Researcher: The target is a DUF4219 domain-containing protein from Trichonephila clavipes.

Target sequence: MNSVASTLNRVTDMEFNNQISVLTQNNWNTWKHDMQVLLMHYGCWQFIIQTKPEQPDEEATYKEKLDLQLRKDRCYTLIYTNISSDLKNLITETTDGVAAWKILKDHFEPVTRARVIQLLDQFFGTKYQPGEDVGIFISRVKTAATRLQEAGHKLDDLYIGFQLIRWLPQEFSLPCNKSTDGKKRTSELSKLKQS

Starting minibinder: SEKEAALNLERLQENALKTYAEWARLLIEDGALRLAKKILDAIEDVAERSVDMAREYMEQFEDDEDAQRRLRGYISAARDIAEEVREEYEEAR

Structure prediction before any mutation:
């Protein structure tokens, strides 16, 4: 009688599988996905995806500051205990889960020269096609620039503007005469800068 | 002012050419010469447009000695960058 109730409780308690494979040199993509799910379950994944480190509010209570630190510590603990001993040496310099994740990601997914070459090829190879909508062309250039920015290369709207001006047909600058051509380009670049 | 905007645009174009040159040199050192050529073509195109614009601004602001000196500097920098990257590309090719 207690065995049936105990079995049903164990089954309902195991709807979420907390066990994942230990990270080795050969299973990064699988482990990364499984660890993401585990961190989401424990409320820690938000630290990984934020664009800047989470800081407690200046007016946060002591309990709120402690609760944040405990969640940050949980993030690190979940990562550390699920990687092989060989890989633990990579992250012993920190107890910050965000830093540990970044160290592992950089180890397994470095921004390679091949990836940089591919992204540069995409950006400088984005050309206006005859008959293409200008808005679509602008969107393609911006997308390629964003991919370069995400790989750590700083691009601002001026670089996007150069690529647009280089390949747009002359009819988009036809209202300009020679004496005002620079003024039109400045206005166009300012618009692109704002968008 | 219109003069200040023109000088700012030329300065920003020079900075962009320097960045493009850094990328082209990286690719030349790496042996990725087809892509380095695409970037060199962009450098030469932007430099030519920057020089043409600077010459137009020099005509527009012909009585401003400070603007004349700065615009000549931008022309020289744009040409030097394009020539240096072209030379490095041809040496590696």

Modeller: All structures and effects on binding here are predictions, not measurements, and may be mistaken.

Researcher: What does isoleucine in place of Gln13 do, in the binder's first helix?

Modeller: Predicted affinity is about the same. Both the polar glutamine and the hydrophobic isoleucine rest against the target's Phe162, and no new partner is gained. The starting design remains the incumbent.

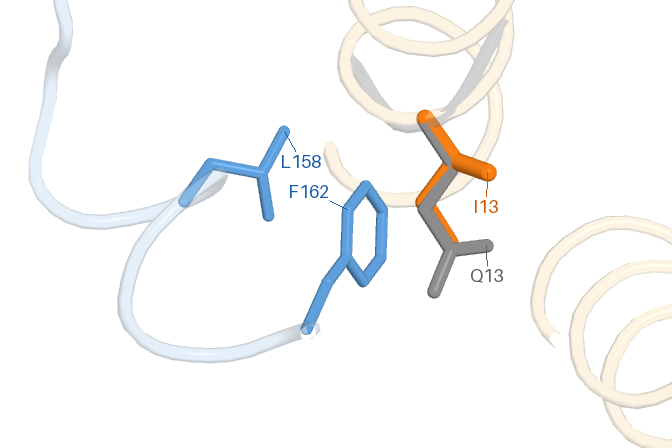
Isoleucine (orange) in place of Gln13 (gray), with target Leu158 and Phe162 (blue) and the old binder overlaid on the new pose. In every panel, a dashed line is a polar contact in that particular model; only those that persist from model to model count as bonds in the text.

Researcher: And tyrosine in place of Trp23, further along that helix?

Modeller: That design ranks worse. Tryptophan lies against the target's Leu120, Phe124, Leu155 and Tyr159. A smaller, more polar ring may cover this hydrophobic patch less well, though the variant has no reliable placement to confirm it.

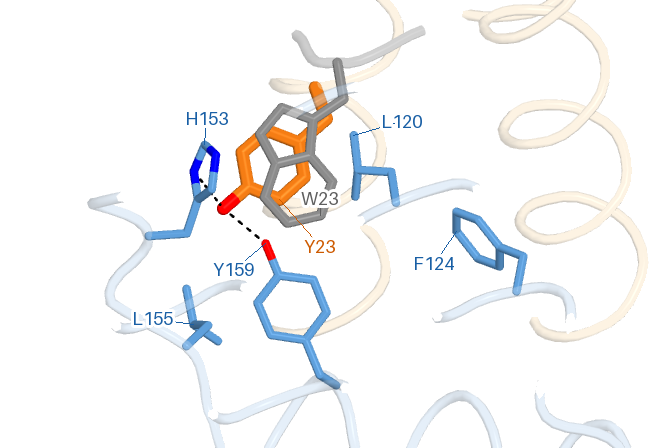
Tyrosine in place of Trp23, with target Leu120, Phe124, Leu155 and Tyr159.

Researcher: How about histidine in place of Glu2 in the first helix, with arginine in place of Leu35 in the second?

Modeller: Predicted affinity decreases sharply. Glu2 forms a salt bridge with the target's Lys183, while Leu35 sits against its Ile117, Leu120 and Asp121. Losing the bridge or putting a charge among hydrophobic side chains could each hurt, but the new pose is uncertain and the effects cannot be separated.

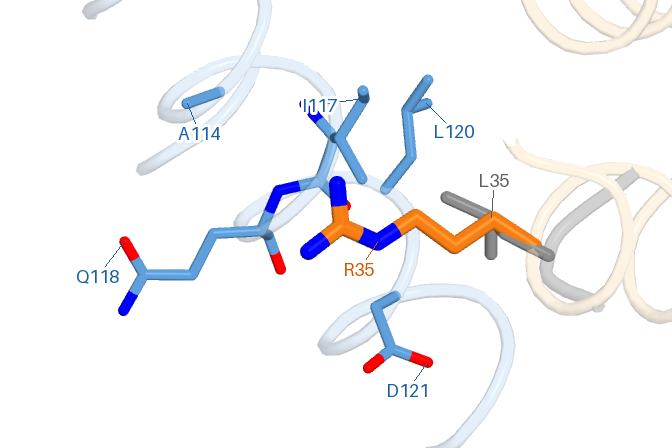
Arginine in place of Leu35, overlaid on the earlier pose beside target Ile117, Leu120 and Asp121.

Researcher: What about phenylalanine in place of Tyr20 and isoleucine in place of Ala42, one on each of those helices?

Modeller: The pair comes out behind in the prediction, without a dependable pose. Both original residues touch the target's Phe124, with Tyr20 also meeting its Tyr159 and Ala42 its Arg166. The missing hydroxyl or isoleucine's branched bulk might be responsible.

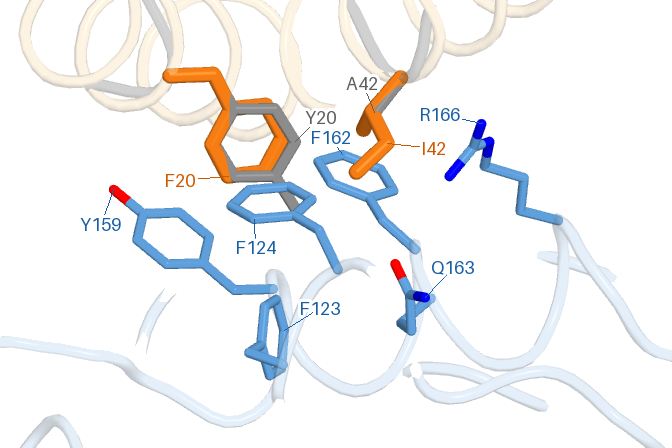
Phenylalanine in place of Tyr20 and isoleucine in place of Ala42, overlaid on the earlier pose near target Phe124, Tyr159 and Arg166.

Researcher: Suppose the second helix has leucine in place of Val46 and glutamate in place of Met53?

Modeller: It is predicted to bind worse. Val46 contacts the target's Phe162, and Met53 lies along its Arg185. Glutamate could in principle pair with that arginine, but the variant cannot be placed reliably. Either substitution may disturb the existing fit.

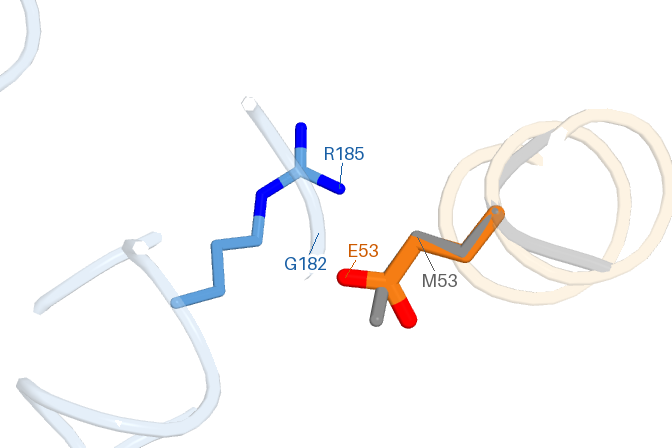
Glutamate in place of Met53, overlaid on the earlier pose near target Gly182 and Arg185.

Researcher: And glutamine in place of Glu56, later in that helix?

Modeller: The ranking hardly moves. Glutamate only grazes the target's Lys178 and Gly182, and glutamine just brushes its Cys176, so the charge seems to matter little in this design.

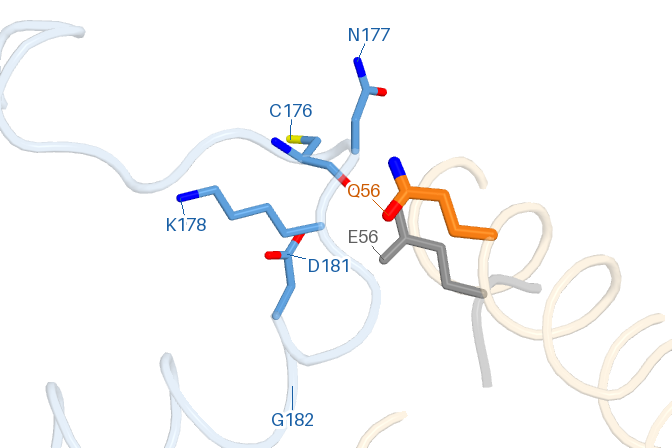
Glutamine in place of Glu56, with target Cys176, Lys178 and Gly182.

Researcher: What happens with asparagine in place of Ala42 and leucine in place of Arg49, both in the second helix?

Modeller: Predicted affinity decreases. Leucine removes a positive charge near the target's Arg185, which ought to ease repulsion. Asparagine, however, suits helices poorly and brings a polar group to where alanine meets the target's Phe124 and Arg166. With the pose unresolved, neither substitution can be singled out.

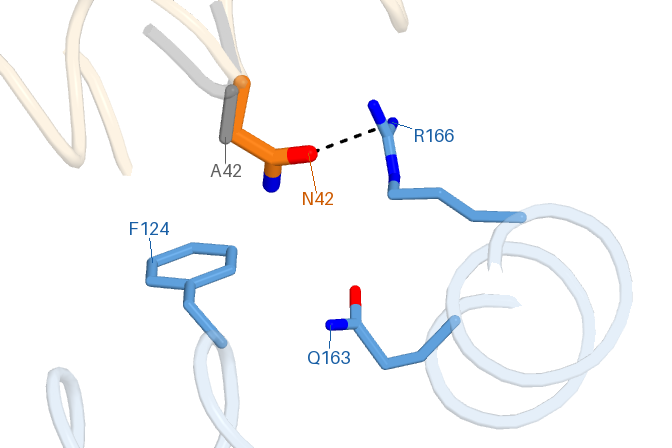
Asparagine in place of Ala42, with target Phe124, Gln163 and Arg166.

Researcher: How does alanine in place of Asp30 fare, late in the first helix?

Modeller: It ranks worse. Aspartate makes a salt bridge with the target's Arg113, which alanine cannot do. That loss is the likely cause, although the variant's position on the target is unclear.

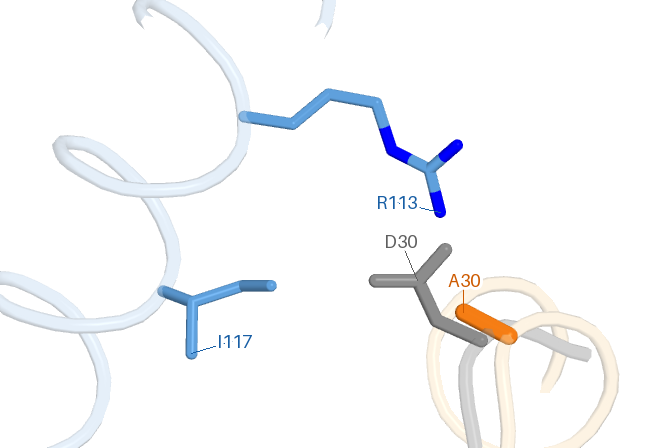
Alanine in place of Asp30, with target Arg113 and Ile117.

Researcher: What about methionine in place of Ala16, midway along the first helix?

Modeller: Predicted affinity increases greatly, and this design becomes the incumbent. Alanine touches the target's Tyr159 and Phe162; methionine keeps both and reaches Leu158 too. Its long, flexible side chain probably fills hydrophobic space that a methyl group leaves open. The binder's Arg49 also gains contact with the target's Phe162.

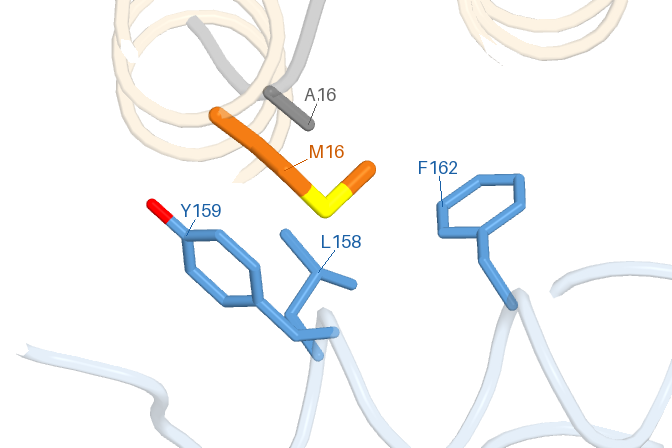
Methionine in place of Ala16, with target Leu158, Tyr159 and Phe162.

Researcher: With Met16 carried forward, what does leucine in place of Ile39 do in the second helix?

Modeller: It comes out far behind in the prediction. Ile39 presses against the target's Phe124, while the leucine variant has no trustworthy pose. The two side chains are equal in size, which suggests that the position of the branch matters.

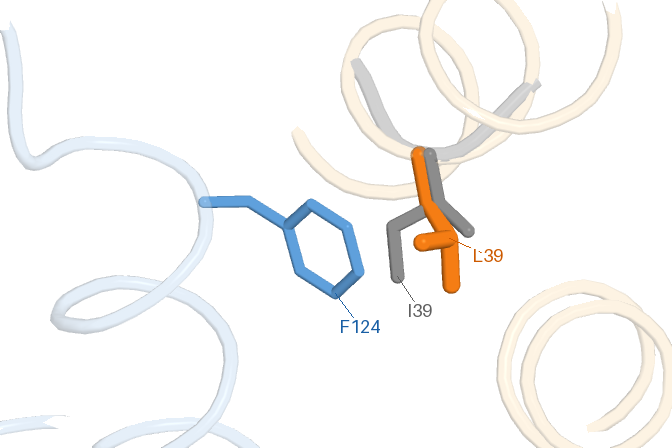
Leucine in place of Ile39, overlaid on the earlier pose beside target Phe124.

Researcher: And glutamate in place of Leu12 together with isoleucine in place of Gln13, in the first helix?

Modeller: This design is predicted to bind better, so both join Met16 in the incumbent. Position 12 only skims the target's Leu158 with either residue, while Ile13 keeps the contact with its Phe162 and adds Leu158. The binder's Arg49 reaches target Ile165, though Asp45 loses its salt bridge to target Arg166. Isoleucine alone makes little difference in the starting design, so the gain may come from Glu12, from Ile13 having Met16 nearby, or from both.

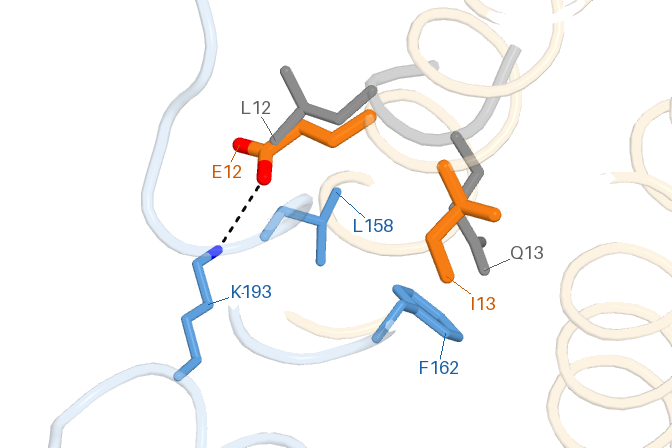
Glutamate in place of Leu12 and isoleucine in place of Gln13, with target Leu158, Phe162 and Lys193.

Researcher: What follows from alanine in place of Leu27, in the same helix?

Modeller: It ranks better and becomes the incumbent. Leucine leans on the target's Ile117, which alanine scarcely reaches, and the bridge from binder Asp45 to target Arg166 returns. A smaller residue may let the helices settle differently, but the local contacts do not explain the gain.

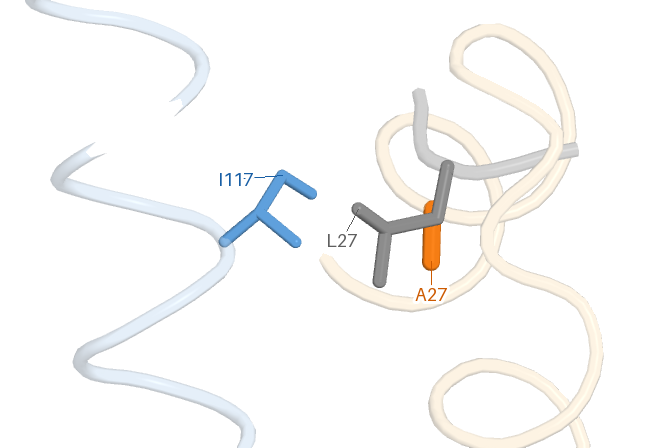
Alanine in place of Leu27, with target Ile117.

Researcher: How about glutamate in place of Asp41, in the second helix?

Modeller: Predicted affinity is essentially unchanged, and the incumbent stays. Both acids make only glancing contact with the target's Arg166, so the extra length appears to add nothing.

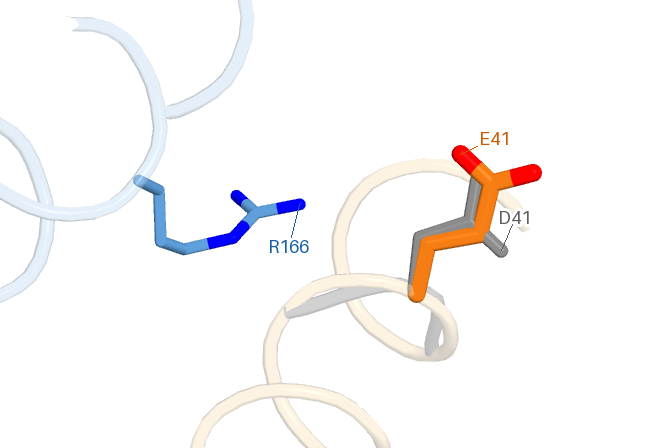
Glutamate in place of Asp41 near target Arg166, with the old binder overlaid on the new pose.

Researcher: What about tyrosine in place of Trp23, now with glutamate in place of Ala42?

Modeller: The design ranks about level with the incumbent, and neither substitution is kept. In the incumbent, Trp23 also touches and hydrogen-bonds to the target's His153. Tyrosine preserves that bond and the contacts with Leu120 and Phe124, but loses Leu155 and Tyr159. Glu42 stays against target Phe124 and forms a salt bridge with Arg166, while the binder's Asp45 loses its own bridge there and Thr19 loses its hydrogen bond to target Tyr159. Since tyrosine alone ranks worse in the starting design, Glu42 or the intervening substitutions may be compensating.

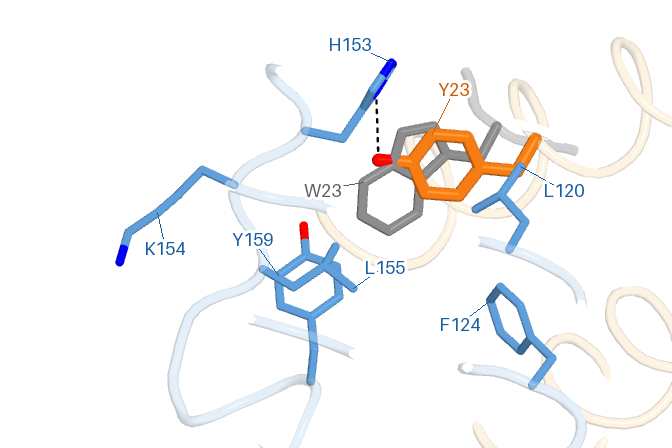
Tyrosine in place of Trp23, with target Leu120, Phe124, His153, Leu155 and Tyr159.

Researcher: And leucine in place of Trp23?

Modeller: That design is predicted to bind worse. Leucine holds on to the target's Leu120 but gives up Phe124, Leu155, Tyr159 and His153, including the hydrogen bond. Taken with the tyrosine designs, this suggests the patch suits a broad aromatic side chain that can donate a hydrogen bond.

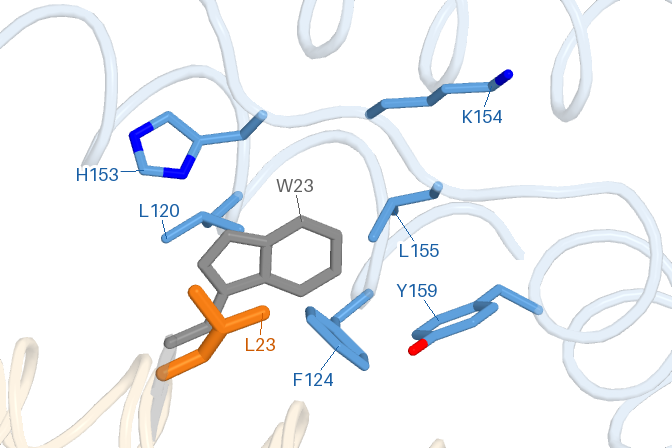
Leucine in place of Trp23, with target Leu120, Phe124, His153, Leu155 and Tyr159.

Researcher: Which design is best overall?

Modeller: The incumbent carrying Glu12, Ile13, Met16 and Ala27. It is predicted to bind far better than the start, and its interface is modelled with confidence.

Its sequence: SEKEAALNLEREIENMLKTYAEWARLAIEDGALRLAKKILDAIEDVAERSVDMAREYMEQFEDDEDAQRRLRGYISAARDIAEEVREEYEEAR

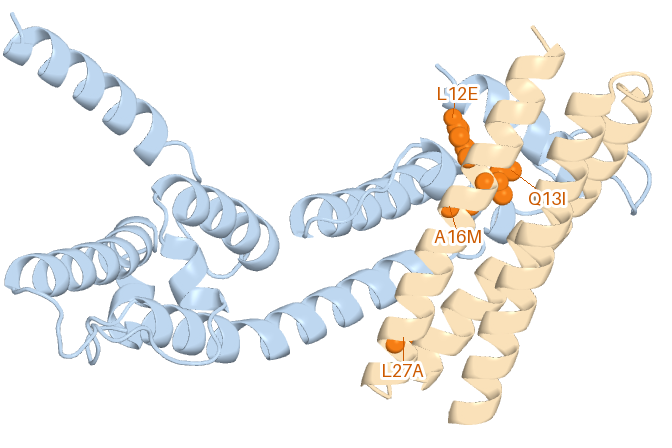
The final complex, with the target pale blue, the binder pale orange and the side chains that differ from the start as orange spheres.

Researcher: What does this target want from a binder?

Modeller: The predictions favor a closely fitted hydrophobic face across two helices. On the first, that means a long nonpolar residue such as Met16 against the target's Leu158, Tyr159 and Phe162, with Ile13 alongside. Trp23 spans the target's Leu120, Phe124 and His153, while Thr19 and Tyr20 meet its Tyr159. On the second helix, Leu35 covers the target's Ile117 and Leu120, Ile39 and Ala42 its Phe124, and Val46 its Phe162. Around that face, the binder's Glu29 and Asp30 pair with target Arg113, Lys38 with Asp121, and Asp45 with Arg166.

The predictions also favor alanine over leucine at binder position 27, so more bulk does not always help. They argue against leucine at 23 or 39 and against removing the acid at 30. Arginine at 35, isoleucine or asparagine at 42 and leucine at 46 also deserve caution, though each appears only alongside another substitution.